Interviewer: How does a small protein grip a site that mixes greasy side chains, a strand's backbone and scattered charges? That is the problem posed by this bacterial BD-FAE-like domain-containing protein, and a 92-residue minibinder is the starting point.

The target: MSYDIKVEDVEYIRHAGAPLLARLYRPQGTGPFPIMVELHGGAWCRSDRLADKVIHEPLARSGVIVAAPDWRQPPVAPYPASFQDIHYAIRWLKARANDLGSRPDMVGSMGN

The starting binder: MSRLTPSLTIDTKKGYIESSSSKGKKRKIDGLSKEEIKEQMREMLESWIEEFGFDPELAKFLSNVADVFAMAIESSEDESPTLRFEMERDED

The predicted pose of the binder on its target:
Amino acid sequence: MSYDIKVEDVEYIRHAGAPLLARLYRPQGTGPFPIMVELHGGAWCRSDRLADKVIHEPLARSGVIVAAPDWRQPPVAPYPASFQDIHYAIRWLKARANDLGSRPDMVGSMGN
Amino acid sequence: MSRLTPSLTIDTKKGYIESSSSKGKKRKIDGLSKEEIKEQMREMLESWIEEFGFDPELAKFLSNVADVFAMAIESSEDESPTLRFEMERDED
């Protein structure tokens, strides 16, 4: 099964007036669709085109909501700001899972 | 006994694929072709779904995760990433 995809950027938290966004790759159709939180800040971030082509878009076309949040990193904010933002993003998505066409018990994360 | 959370790891640097299961399966992938690695992932998917994917929607989700890992391995001409997936629990 292959779904049409809509891609949108959403704000999930704001720090001192500076928003953090999550990019959502949303399959269009009858759900529920699980949510995959993609947590990479590693080597293949510099290959955003590859991640979109290989991971985000194909996964979303298969019926998974892909959420790629941004988070604070040094030097913007020291450890553990990144873990706090990631944890918050996951909880933010679980709280909105039903509204996004998912279920709170179908949220997972993927990273390296 | 501790609660198992569905997880799947591929680590190309250490040369293994591992899934969480009651049996603790870890499989070496050193020297395997991309097709052979995909076959190992299919076998692990069967074990994974048998233990964790009892809800049809959750089983479909775990199958999609395995497909993503297979696609990442197949398409990584420069380097294969180290990938780990896990379910996000509500209470822990």

Designer: The binder's second helix lies against a largely nonpolar surface, while its fourth strand pairs with a target strand. Every structure and outcome here is computed, with designs judged at the predicted interface, and none is measured.

Interviewer: Take Asp55→Glu + Arg84→Leu + Glu88→Ser. Asp55 forms a salt bridge with target Arg103, and Arg84 pairs its backbone with target Gly111. Glu88 rests on target Ile90 and Gly108 and hydrogen-bonds to target Lys94, Val107 and Ser109. How does this design stack up?

Designer: Behind the starting design in predicted binding, with no reliable placement on the target. Serine may be too short to replace Glu88, but any of the mutations could be responsible.

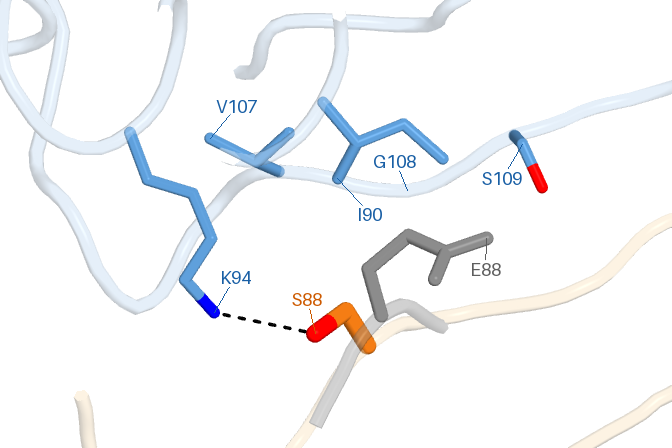
Glu88→Ser near target Ile90, Lys94 and Ser109, with the old side chain gray, the new one orange and target residues blue. These views use one predicted model apiece and draw its polar contacts as dashes; only those that persist from model to model count as bonds in the text.

Interviewer: Asp92 ends the binder and has no lasting contact with the target. Would Asp92→Asn be a gain or a loss?

Designer: Neither, by the prediction. Asparagine finds no stable partner either, so this charge seems to matter little. The starting design remains the parent, the best so far, on which each mutation is made.

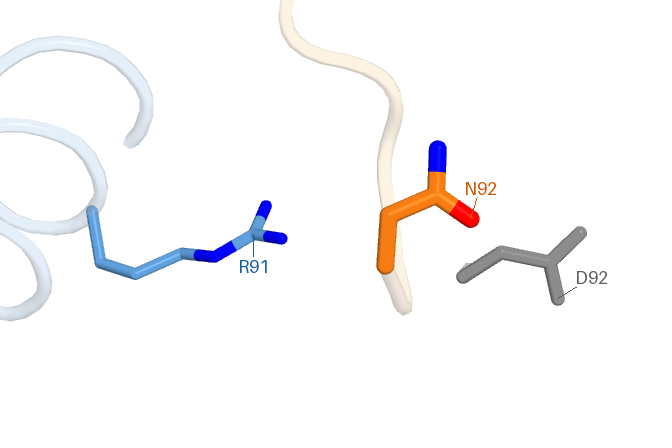
Asp92→Asn with target Arg91.

Interviewer: The binder's Phe69 sits against target Met110. After Phe69→Asp, how well does it bind?

Designer: Probably less well, and the model cannot settle on a complex. A carboxylate beside methionine would likely give up water without finding a partner.

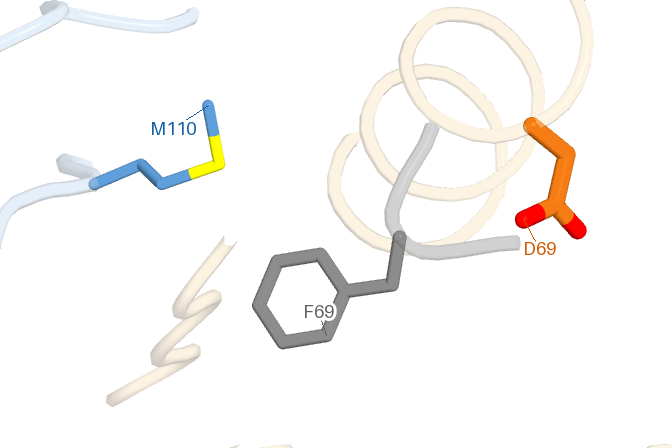
Phe69→Asp, overlaid on the parent's pose, with target Met110.

Interviewer: Now Ala72→Lys + Thr82→Arg + Glu88→Asp. Ala72 grazes target Val54, Thr82 grazes target Gly111 and Asn112, and Glu88 has its network around target Ser109. How does that compare?

Designer: Roughly level in predicted binding, so the parent stays. Lys72 reaches target Ile55, while Arg82 remains marginal. Asp88 forms salt bridges with target Arg91 and Lys94 but lets go of Gly108 and Ser109. Elsewhere, binder Asn64 gains a hydrogen bond to target Ser62's backbone, and binder Met71 leaves target Pro58. These trades may cancel.

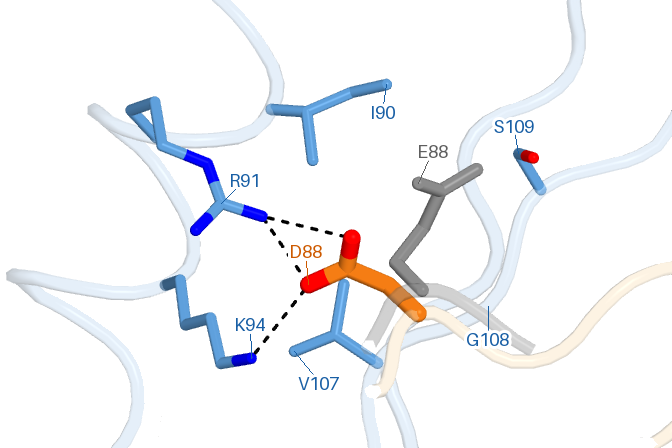
Glu88→Asp with target Ile90, Arg91, Lys94 and Ser109.

Interviewer: In the binder, Phe61 covers target Pro34 and Met36, Asn64 touches target Val64, and Arg84 pairs with target Gly111. Is Phe61→Arg + Asn64→Arg + Arg84→Tyr a gain or a loss?

Designer: A predicted loss, with no dependable binding position. I suspect the charge replacing Phe61 on a nonpolar patch, though this design doesn't isolate it.

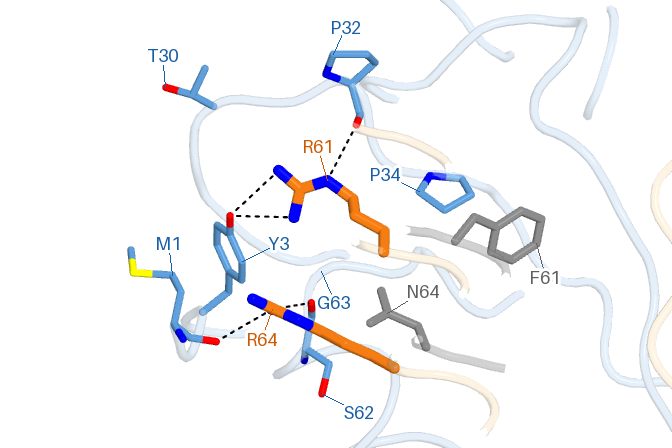
Phe61→Arg + Asn64→Arg with target Pro32, Pro34, Ser62 and Gly63.

Interviewer: Binder Val65 also leans on target Met36, while Glu79 has no regular partner. How well does Val65→Arg + Glu79→Met bind?

Designer: Probably less well than the parent, and where it sits becomes uncertain. Arginine is the likelier cause, bringing bulk and charge into a spot filled by a compact hydrocarbon.

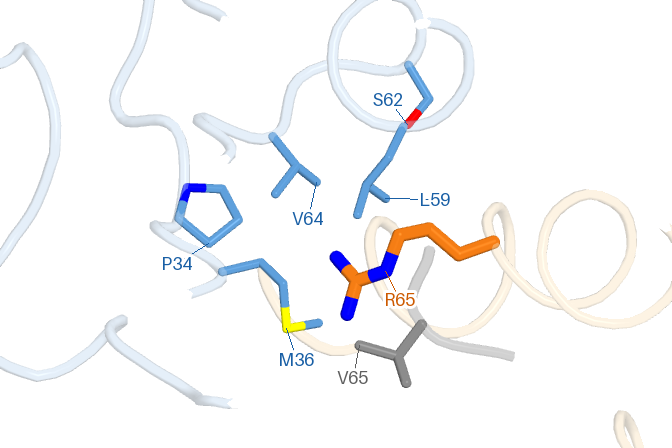
Val65→Arg, overlaid on the parent's pose, with target Pro34, Met36 and Leu59.

Interviewer: Binder Leu58 only brushes target Met106, and Glu86 pairs its backbone with target Ser109. Where does Leu58→Met + Glu86→Val stand?

Designer: Ahead in predicted binding, and it becomes the parent. Met58 settles against target Met106, perhaps thanks to its longer reach. Val86 keeps the backbone bond, and its branched side chain may steady the strand. Either or both could account for the gain.

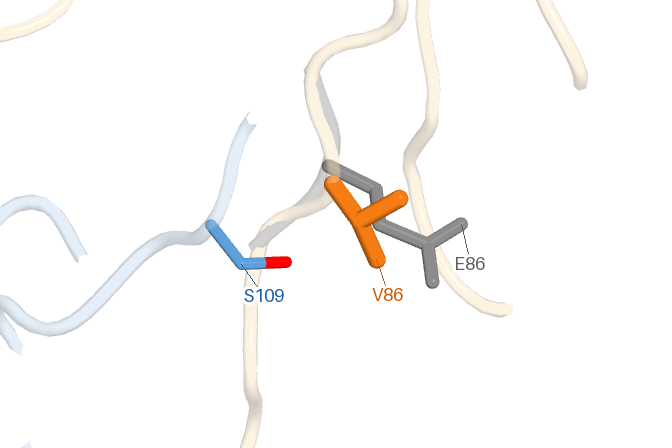
Glu86→Val with target Ser109.

Interviewer: Back to the binder's Phe69, against target Met110. Would Phe69→Tyr be a gain or a loss?

Designer: A large predicted loss, leaving no trustworthy complex. Only a hydroxyl is added, so keeping the ring isn't enough. Together with the aspartate result, this suggests a snug spot that rejects polar groups.

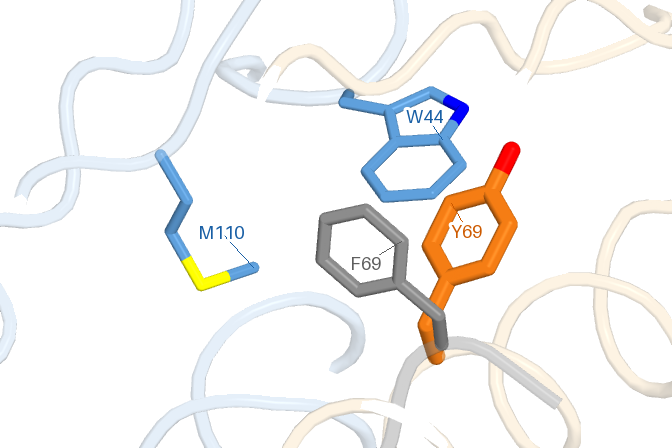
Phe69→Tyr with target Trp44 and Met110.

Interviewer: What about Glu88→Asp alone? The binder's glutamate still touches target Ile90, Lys94 and the stretch from Val107 to Ser109.

Designer: It probably binds far less well, and no clear pose emerges. The shorter side chain may miss target Ser109. Yet the earlier design containing Asp88 holds level, so the cost seems to depend on the surrounding sequence.

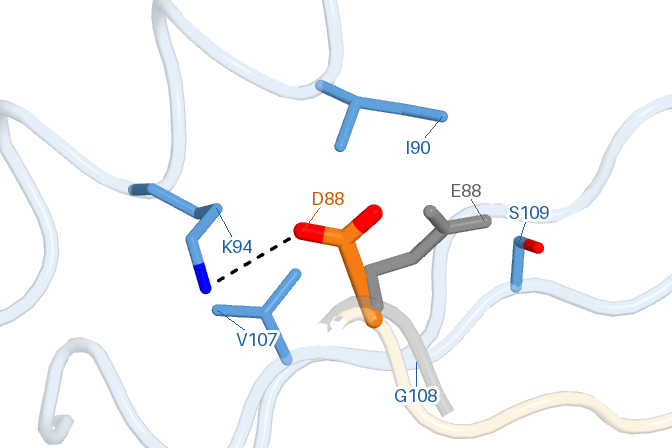
Glu88→Asp with target Ile90, Lys94, Val107 and Ser109.

Interviewer: Val65→Ala + Leu83→Ala trims the binder side chains that meet target Met36 and Trp44, respectively. How does it stack up?

Designer: Far behind in the prediction, without a convincing docking position. Alanine is still nonpolar, so lost volume is the likely problem, at either position or both.

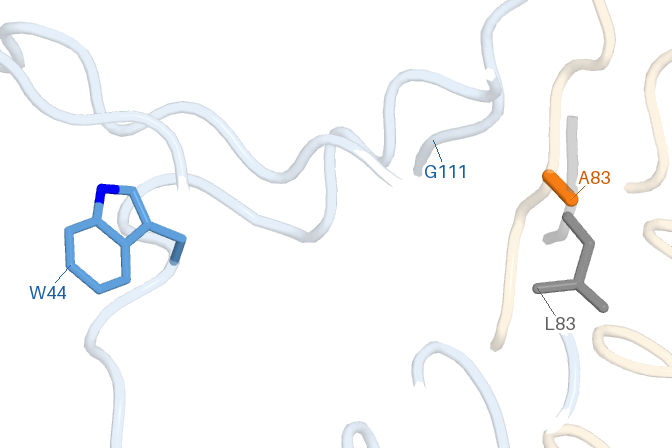
Leu83→Ala with target Trp44 and Gly111.

Interviewer: And Leu83→Ser alone, at the same contact with target Trp44: gain or loss?

Designer: A large predicted loss, again with the placement unresolved. This isolates binder position 83, and suggests that the broad tryptophan ring needs a sizeable nonpolar partner.

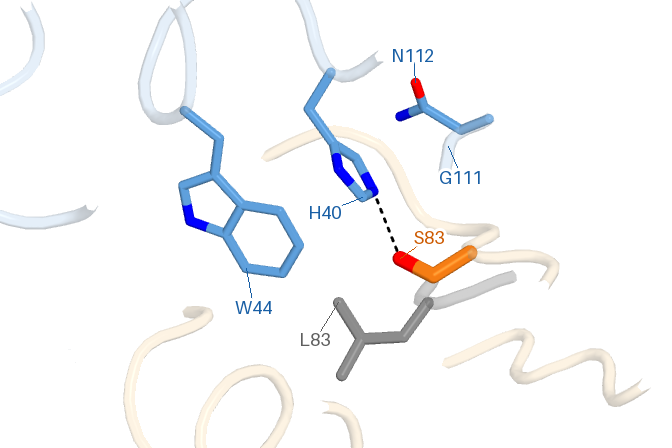
Leu83→Ser with target His40, Trp44, Gly111 and Asn112.

Interviewer: Consider Asp55→Ser + Leu83→Asp + Met87→Leu. Asp55 bridges to target Arg103 but lies near the like charge of target Asp105. Leu83 meets target Trp44, and Met87 skims target Asp105, Val107 and Gly108. How well does this bind?

Designer: Probably far less well, and the model finds no firm arrangement. Losing Leu83 could be enough, given the serine result, and the salt bridge goes too. The separate effects are hidden.

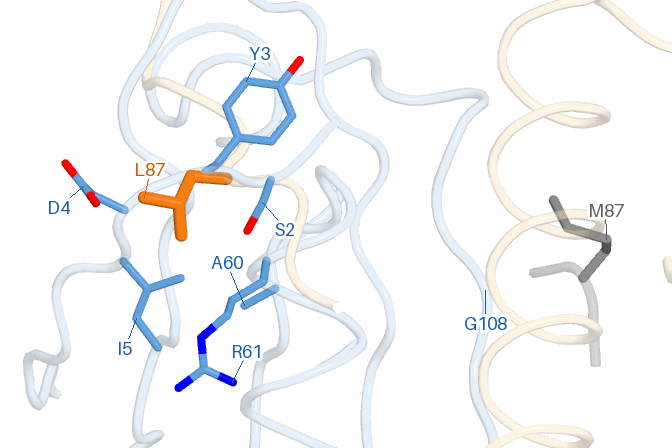
Met87→Leu, overlaid on the parent's pose, with target Tyr3, Ile5, Arg61 and Gly108.

Interviewer: Then take Met87→Leu by itself, where the methionine just skims that target strand. How does it compare?

Designer: Far ahead in predicted binding, and it is the new parent. Leucine touches target Asp105, Val107 and Gly108 just as lightly, so the contacts don't explain it. It might hold the binder's own strand in a better shape. A helpful mutation can evidently be masked by its companions.

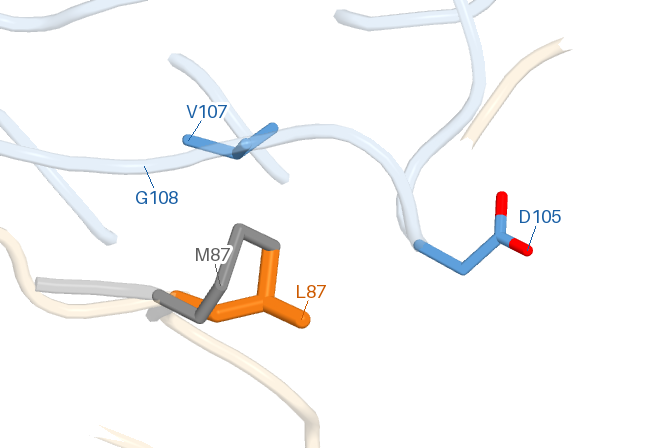
Met87→Leu with target Asp105, Val107 and Gly108.

Interviewer: Next is Phe61→Tyr + Glu88→Arg + Asp90→Glu. Phe61 now contacts target Pro34, Met36, Val64 and Gly108, Glu88 keeps its network, and Asp90 forms a salt bridge with target Lys94. Gain or loss?

Designer: A large predicted loss. Tyr61 adds a hydrogen bond to target Ile35's backbone but loses Gly108. Arg88 keeps the hydrogen bonds but no longer nestles against target Gly108 and Ser109, and Glu90 hardly reaches target Lys94. Looser packing and a positive charge near target Arg91 and Lys94 may both contribute.

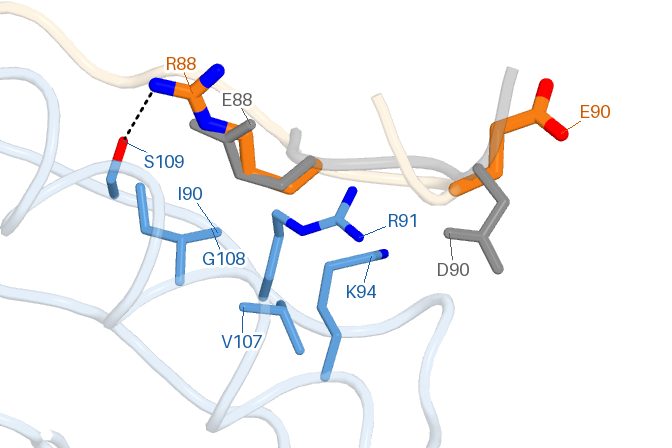
Glu88→Arg + Asp90→Glu with target Ile90, Arg91, Lys94 and Ser109.

Interviewer: Binder Lys60 lightly touches target Ser62, and Phe85 lies on target Met36 and Gly108. After Lys60→Ile + Phe85→Leu, how well does it bind?

Designer: Probably far less well, with no credible pose. Glycine leaves room that a flat ring can fill and leucine may not, although Ile60 could share the blame.

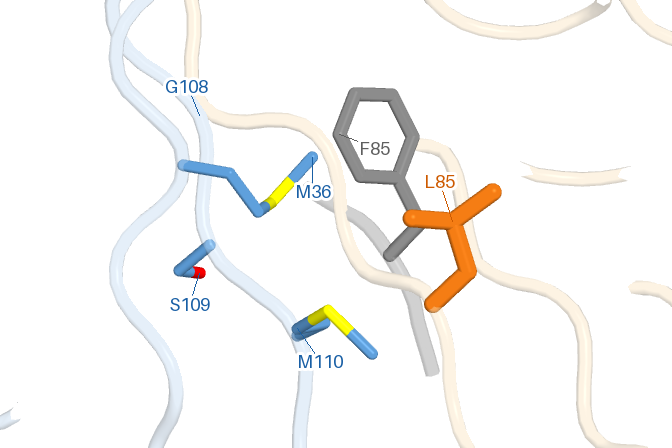
Phe85→Leu with target Met36, Gly108, Ser109 and Met110.

Interviewer: How does Glu88→Asp stack up in this parent, with Leu87 next door and the glutamate's contacts unchanged?

Designer: Roughly level in predicted binding, so Glu88 stays. Asp88 loses target Gly108 and Ser109, keeps Ile90 and the Val107 backbone bond, and forms salt bridges with Arg91 and Lys94. The same mutation is very costly in the parent with Met87, so Leu87 may make the region more tolerant.

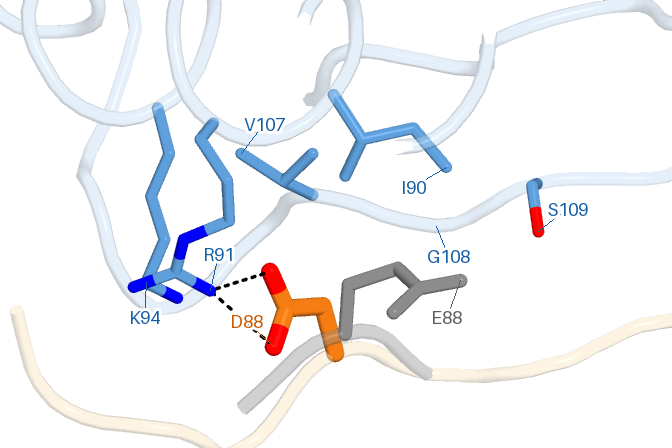
Glu88→Asp with target Ile90, Arg91, Lys94 and Val107.

Interviewer: Binder Asn64 touches target Val64, Asp90 bridges to target Lys94, and Asp92 has no settled contact. Would Asn64→Lys + Asp90→Ser + Asp92→Asn be a gain or a loss?

Designer: A predicted gain, and the mutations are kept. Lys64 lies along target Ser62 as well as Val64, Ser90 gives up the salt bridge, and Asn92 brushes target His87 and Arg91. Lysine's longer chain may help, but none is isolated in this parent. The Asp90 bridge appears dispensable here.

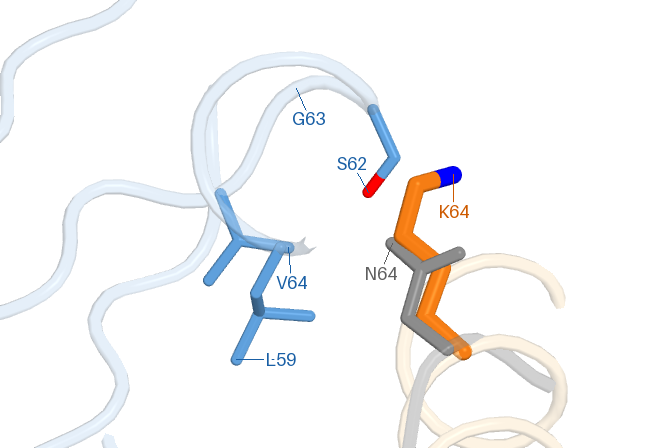
Asn64→Lys with target Leu59, Ser62, Gly63 and Val64.

Interviewer: Which design is best overall?

Designer: That one, which carries Leu58→Met + Asn64→Lys + Glu86→Val + Met87→Leu + Asp90→Ser + Asp92→Asn. It is predicted to bind far better than the start, with a confidently modelled interface.

Its sequence: MSRLTPSLTIDTKKGYIESSSSKGKKRKIDGLSKEEIKEQMREMLESWIEEFGFDPEMAKFLSKVADVFAMAIESSEDESPTLRFVLERSEN

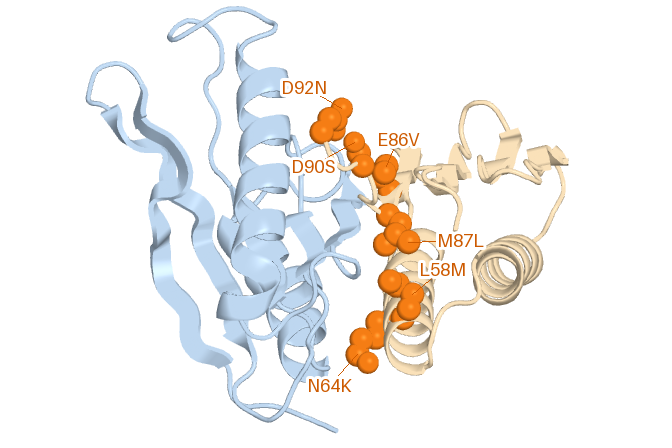
The whole final complex, with the target pale blue, the binder pale orange and side chains that differ from the start as orange spheres.

Interviewer: What does this target want from a binder?

Designer: The predictions favor well-fitted nonpolar side chains beside a paired strand. The clearest cases are binder Phe69 on target Met110 and Leu83 on target Trp44. Phe61, Val65 and Phe85 around target Met36 also look worth keeping, though they are only changed in combinations. Binder positions 84, 86 and 88 supply backbone bonds to target Gly111, Ser109 and Val107.

Leucine is favored over methionine at binder position 87, while Met58, Lys64 and Val86 belong to favorable combinations. At the edges, the predictions support keeping Asp55 by target Arg103 and an acid at binder position 88, where glutamate is safer than aspartate. They argue against shrinking the nonpolar anchors, adding charges or hydroxyls to them, or assuming that an extra hydrogen bond will repay lost packing.